The target is a polyketide cyclase from Paraburkholderia terrae.

Target sequence: MQFAIAMYRAPYRRWHYNRLPGQADHRARSTLDRPSPSTAHHLEINMTTETISEQNKKTVLAFYREAHFDGDVDGAIARYVGDTYIQHTPAAEDGVEGLRAYINFFLKNFPNAKGDIRRVIADGDIVAVHAHWTGLISPNGDVGIDIFRVTNGKLVEHWDVIAPIPGTSKNNNTMY

Starting minibinder sequence: MSLIDKAIDILEQLIEKIESSSGSGGDNKILNYIALETIRYGEEVIANVEANKDDDDDDDDDVLDELIKILEKLLDML

This is the structural model for those sequences.
Amino acid sequence: MQFAIAMYRAPYRRWHYNRLPGQADHRARSTLDRPSPSTAHHLEINMTTETISEQNKKTVLAFYREAHFDGDVDGAIARYVGDTYIQHTPAAEDGVEGLRAYINFFLKNFPNAKGDIRRVIADGDIVAVHAHWTGLISPNGDVGIDIFRVTNGKLVEHWDVIAPIPGTSKNNNTMY
Amino acid sequence: MSLIDKAIDILEQLIEKIESSSGSGGDNKILNYIALETIRYGEEVIANVEANKDDDDDDDDDVLDELIKILEKLLDML
């Protein structure tokens, strides 16, 4: 997973990389639906001062922690993931069952993995999670960004980029 | 045996394992995809090191050591 995204320095065997599934996936399944101003205003006054961005941020963080850190994959999916789930990560199959298999793969194969969430940014229905990981495949750790779409309080779409941390840098700062 | 020869040997073992173990389960599909992409990365690293062998660059050994650790981890998982 992480190594596929970090590999931009090929002369590679063209046969092995050509025609990967998902390279030409252009489908954007969800659009932001706006409630009418009067209806949305009533609901906000009644319950909370949080913006939709803050609510979505909390939902994504809860899912991220409960699935990846706590290992409660079935529970996290049941609580936070929608009936559909559009996956853009090439190593994972599409759909909710693809998500379940992918997270279970990580928990099984990297039982000592440790994640540290560095930054979370939300704008409406999009939430980005920036995290530093150790205990995966890369000897110096990995840095990734997971992007989620949230619709009606449920995670329905995901993209990511993940890069191994190189042993050298032109500066004295971390990648996280 | 050189670090390049060791890296090539592990790459060949990975390819053989993927070819013999495909289709056994869901975890194999994910792991096989990761391994195939890592093999491509490893071939690029080796080609780059071989193309620059006249530079006498000590960083090449560090890069090859990092690659070997990655490849050995994947081989153990398969």
């Amino acid at each position: 997973m992480q190594f596929a995204i970090a590999m931009y320095r090929a002369p590679y065997r063209r046969w092995h990389y050509n025609r990967l599934p998902g390279q030409a996936d252009h489908r954007a399944r969800s659009t932001l639906d706006r409630p009418s101003p009067s209806t949305a205003h009533h609901l906000e006054i009644n319950m909370t001062t949080e913006t939709i961005s803050e609510q979505n941020k909390k939902t994504v963080l809860a899912f991220y922690r409960e699935a990846h850190f706590d290992g409660d994959v079935d529970g996290a999916i049941a609580r936070y993931v929608g009936d559909t789930y559009i996956q853009h990560t090439p190593a994972a199959e599409d759909g909710v069952e693809g998500l379940r298999a992918y997270i279970n793969f990580f928990l099984k194969n990297f039982p000592n993995a440790k994640g540290d969430i560095r930054r979370v940014i939300a704008d409406g229905d999009i939430v980005a999670v920036h995290a530093h990981w150790t205990g995966l495949i890369s000897p110096n750790g990995d840095v990734g960004i997971d992007i989620f779409r949230v619709t009606n309080g449920k995670l329905v779409e995901h993209w990511d980029v993940i890069a191994p941390i190189p042993g050298t840098s032109k500066n004295n700062n971390t990648m996280y | 045996m050189s670090l390049i020869d060791k890296a090539i040997d592990i790459l060949e073992q990975l390819i053989e394992k993927i070819e013999s173990s495909s289709g056994s389960g869901g975890d194999n599909k994910i792991l096989n995809y990761i391994a195939l992409e890592t093999i491509r990365y490893g071939e690029e690293v080796i080609a780059n090191v071989e193309a620059n062998k006249d530079d006498d660059d000590d960083d090449d050994d560090d890069v090859l050591d990092e690659l070997i650790k990655i490849l050995e981890k994947l081989l153990d998982m398969l």

All structures and outcomes here are a model's predictions, unverified by experiment.

## Round 1: I34V

Where does I34V stand relative to the template, the best design so far, in predicted binding? Behind it. I34, on the binder's second helix, rests against target F3 and F105. With valine, one carbon smaller, the model cannot place the binder reliably, which suggests that these aromatic rings need a longer hydrophobic partner.

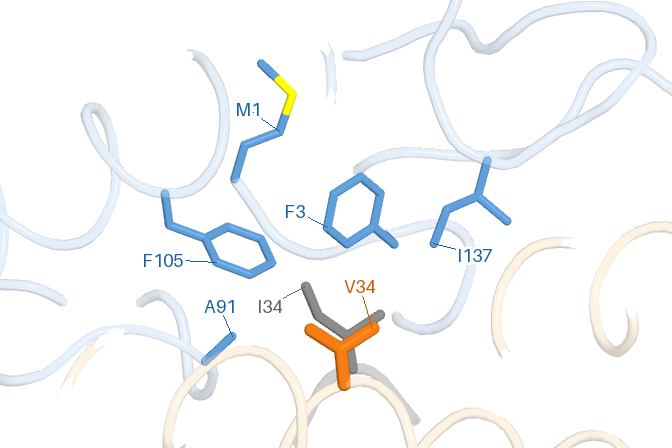
I34V near target F3 and F105, with the old side chain gray, the new one orange and target residues blue. These views use one predicted model apiece and draw its polar contacts as dashes; a bond that most other predictions lack is treated as absent in the text.

## Round 2: I34P

True or false: I34P strengthens predicted binding. False; it gets weaker. The pose again becomes uncertain. Proline probably falls short of target F3 and F105 as valine does, and may also kink the helix. I34 stays.

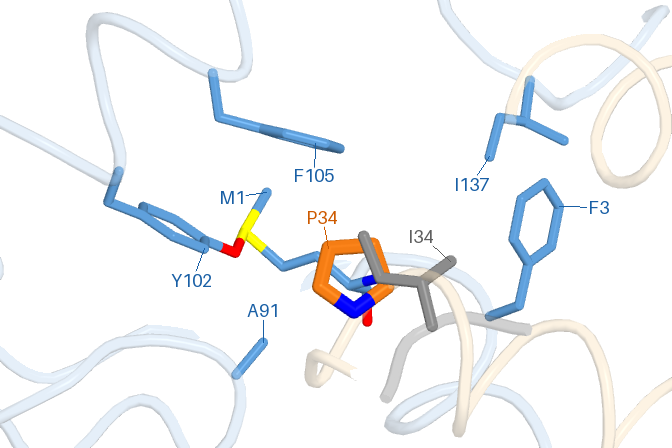
I34P laid onto the template's pose, near target F3, Y102 and F105.

## Round 3: Y33T

Where does Y33T land relative to the template? Above it in predicted binding, so it is carried forward. Threonine keeps the tyrosine's contacts with target P90 and A91, but the pose shifts. Binder E37 now meets target P90, Y41 meets P164 and I70 meets S138, while K73 leaves F110. The smaller side chain may let the second helix settle more comfortably against this target loop.

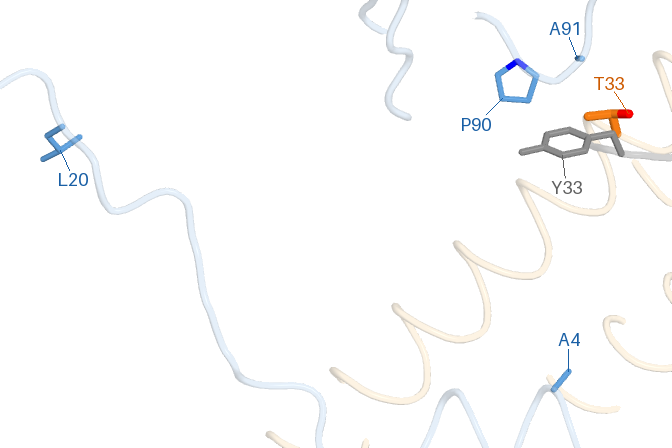
Y33T beside target P90 and A91.

## Round 4: T38K

Would T38K count as an affinity-maturing mutation? Yes, predicted affinity rises, and it joins the template. On the second helix, threonine grazes target I137, whereas lysine grazes P164. The binder moves, with its E37 leaving target P90 and its E44 leaving Y8. These contacts do not explain the gain.

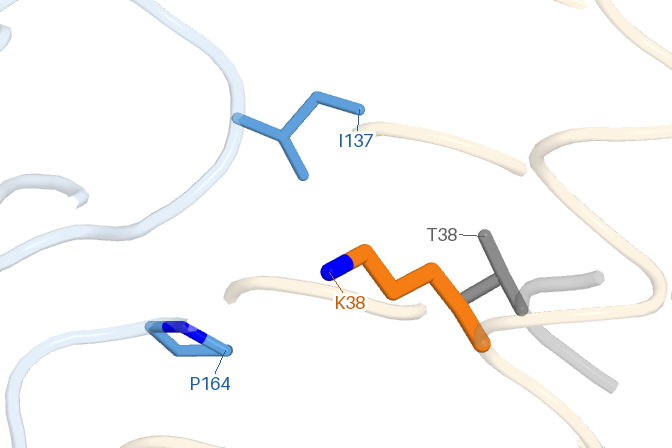
T38K near target I137 and P164.

## Round 5: L36A/D59K/I70N

Is L36A/D59K/I70N harmful or helpful to the modelled complex? Very harmful. I70, on the binder's third helix, nestles against target I137, S138, P139 and P164, and polar asparagine keeps only P139. Binder A36 gains contact with target F3 and A4, while K59 loses the aspartate's faint touch on T168. Binder E66 and K69 also leave target P139. Lost hydrophobic contact at position 70 is a plausible cause, though no mutation is tested alone.

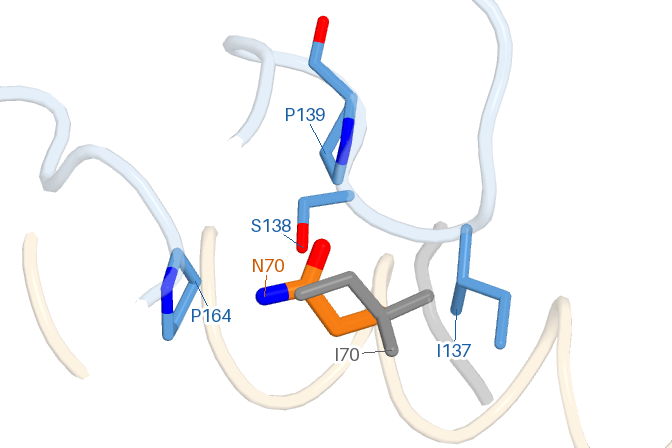
I70N among target I137, S138, P139 and P164.

## Round 6: L36F/I39L/I70F

Is the effect of L36F/I39L/I70F on predicted affinity positive, negative or null? Strongly negative. Binder position 36 stays off the target, L39 loses the isoleucine's contact with target Y8, and F70 keeps the same partners as I70. As the pose shifts, binder K38 hydrogen-bonds to the target's I162 backbone and binder E66 leaves P139. The ring at 70 may be too bulky, but the other mutations could be responsible.

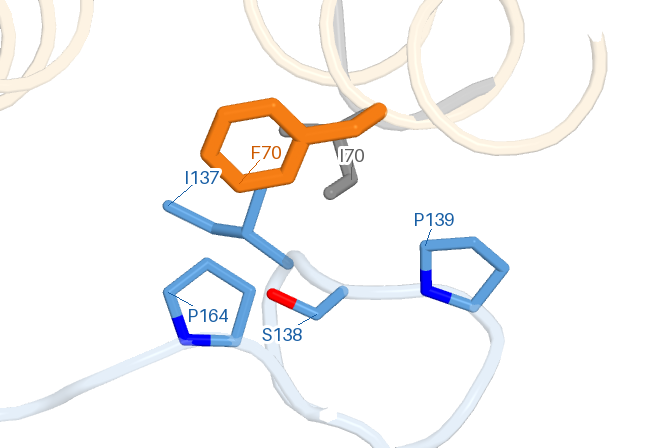
I70F with target I137, S138, P139 and P164, the old binder laid onto the new pose.

## Round 7: I10A

Where does I10A stand in predicted binding? Level with the template, which is kept. Neither side chain at this first-helix position has lasting contact with the target, which probably explains the tolerance. The pose shifts and binder E43 leaves target Y8 at no evident cost.

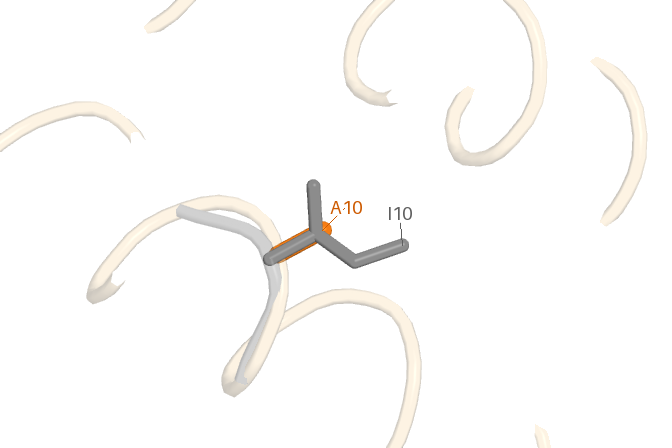
I10A, the old binder laid onto the new pose, with no target residue close enough to draw.

## Round 8: I39R/E44Q/I70Q

True or false: I39R/E44Q/I70Q improves predicted binding. False; it weakens. Binder R39 loses target Y8, and Q44 gives up a marginal contact with Y12. Q70 retains only target S138, abandoning I137, P139 and P164. As in round 5, a polar amide seems poorly suited to this largely nonpolar patch, though its share of the loss is unknown.

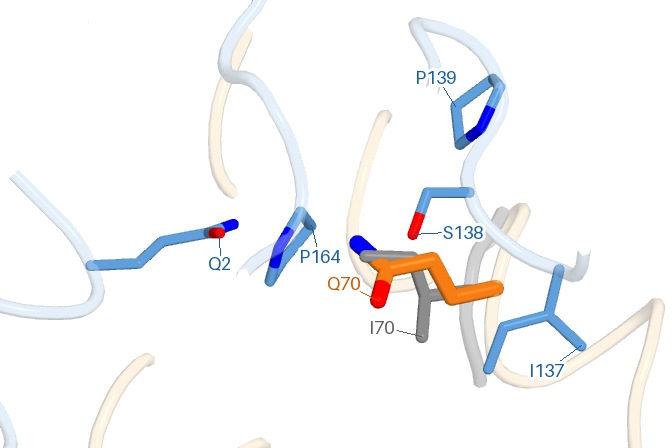
I70Q near target I137, S138, P139 and P164.

## Round 9: I30L

Where does I30L land relative to the template? Far below it in predicted binding. I30, on the second helix, lies against target Y102 and F105. Leucine keeps both and adds A91, so the contacts do not account for the drop. The two side chains are equal in size and differ in branching, which might matter in this setting.

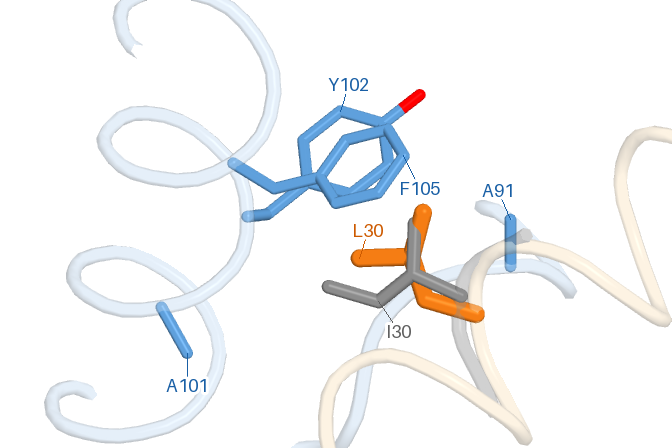
I30L beside target A91, Y102 and F105.

## Round 10: I15R/I30L/E66V

Would I15R/I30L/E66V mature affinity? No, predicted affinity stays flat, and the template is unchanged. Binder L30 makes the same contacts as in round 9, and R15 loses target Y8. V66 touches target P139 and P166 but cannot form the glutamate's hydrogen bonds to N140 and the G167 backbone. In the shifted pose, binder D59 hydrogen-bonds to target T168 and binder D62 meets G167. The accompanying mutations apparently offset I30L, so its cost depends on context.

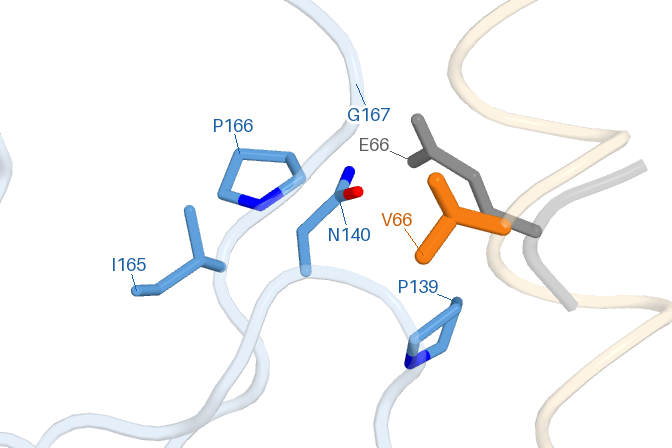
E66V near target P139, N140, P166 and G167.

## Round 11: I30E

Is I30E harmful or helpful to the predicted complex? Harmful. Glutamate still reaches target Y102 and F105, but the binder moves and its E66 leaves target P139. A charge beside aromatic rings is likely unfavorable, yet nonpolar leucine alone fares worse still, so polarity cannot be the whole story.

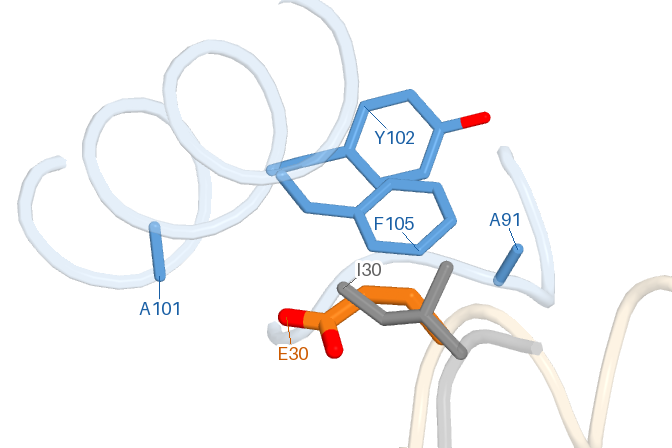
I30E beside target Y102 and F105.

## Round 12: K29L/E43M/I70S

What effect does K29L/E43M/I70S have on predicted affinity? A strongly negative one. No dependable pose emerges, so the new contacts are unknown. In the template, binder K29 brushes target E93, E43 leans on Y8, and I70 covers the patch around I137 and P164. Small, polar serine probably covers that patch poorly, but the three effects cannot be separated.

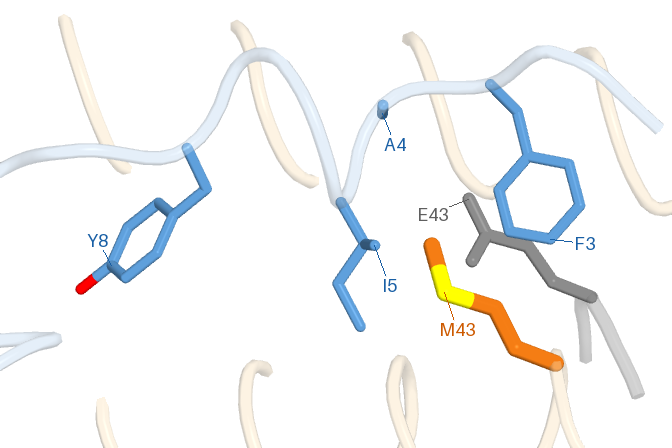
E43M near target F3, A4, I5 and Y8.

## Round 13: D62T/E66D/K69A

Where does D62T/E66D/K69A stand in predicted binding? Ahead of the template, which it replaces. All three positions lie on the third helix. Binder T62 meets target G167 and T168, where aspartate had no stable contact. The shorter D66 preserves the contact with target P139 and the hydrogen bonds to N140 and the G167 backbone, and A69 still touches P139. Shorter side chains at 66 and 69 and a less polar one at 62 may fit these loops more snugly, though the credit belongs to the set.

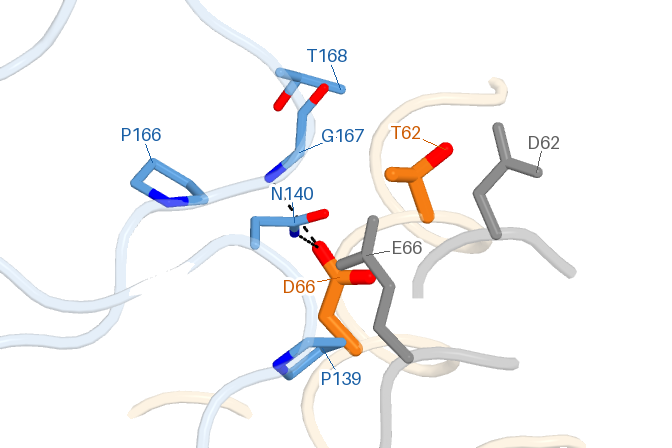
E66D and D62T near target P139, N140, G167 and T168.

## Round 14: I4M/I8T/I46L

True or false: I4M/I8T/I46L strengthens predicted binding. False; it is essentially unchanged, and the template stays. Binder I8 and I46 rest on target Y12, and I4 skims it. The pose shifts and none of the replacements keeps that contact, suggesting that Y12 contributes little.

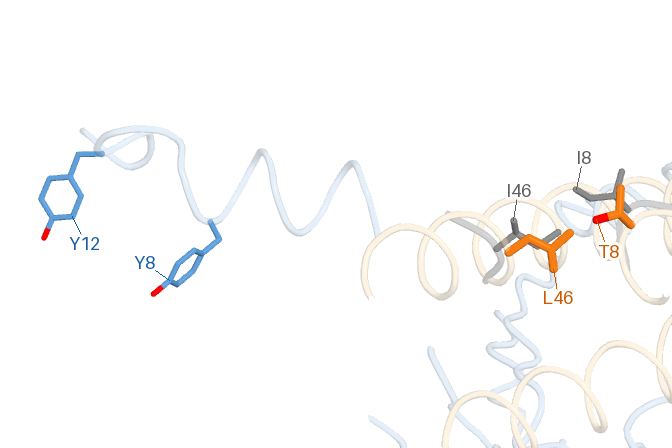
I8T and I46L near target Y8 and Y12.

## Round 15: G26A/R40Q/V63Y

Where does G26A/R40Q/V63Y land relative to the template? Above it in predicted binding, and all three are kept. Binder V63 only brushes target T168, whereas tyrosine lies against both P166 and T168. In the shifted pose, binder D59 hydrogen-bonds to target T168. Binder Q40 gives up the arginine's contact with target Y17, and position 26 remains off the target. An aromatic ring against proline may help, and alanine may steady the second helix, but neither is tested alone.

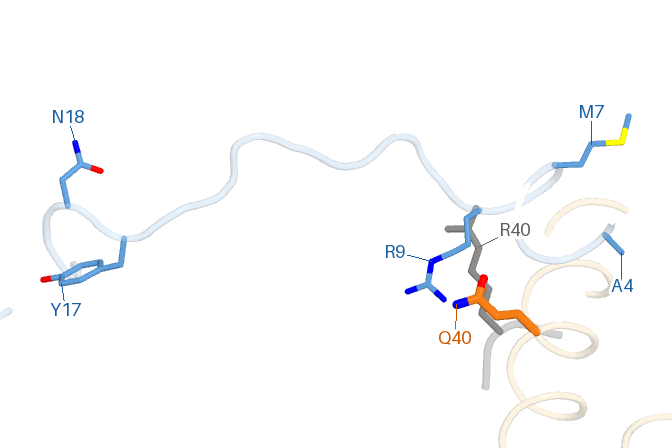
R40Q near target M7, R9, Y17 and N18.

## What the target wants

The best design carries G26A/Y33T/T38K/R40Q/D62T/V63Y/E66D/K69A and is predicted to bind far better than the start, in a confidently modelled pose.

Final sequence: MSLIDKAIDILEQLIEKIESSSGSGADNKILNTIALEKIQYGEEVIANVEANKDDDDDDDDTYLDDLIAILEKLLDML

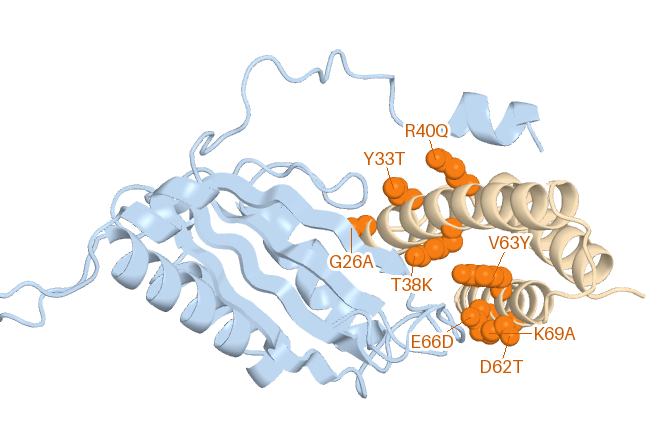
The final complex, with the target pale blue, the binder pale orange and side chains that differ from the start as orange spheres.

On the second helix, the predictions favor hydrophobic I30, L31 and I34 around target F105, with Y102 and F106 alongside. Binder D27 adds a salt bridge to target K108, and Y41 meets P164. Threonine is preferred to tyrosine at 33, against target P90 and A91, and lysine to threonine at 38, for unclear reasons.

On the third helix, they favor I70 against target I137, S138, P139 and P164, with binder K73, L74 and M77 extending the contact over I137, F110 and N109. Binder D59, T62, Y63, D66 and A69 supply hydrogen bonds and close packing to the target loops around P139 and T168. Contacts with target Y12 and Y17 appear dispensable.

The predictions argue against valine or proline at binder position 34, and against glutamate or an unaccompanied leucine at 30. Every variant replacing I70 also fares worse, although each carries other mutations.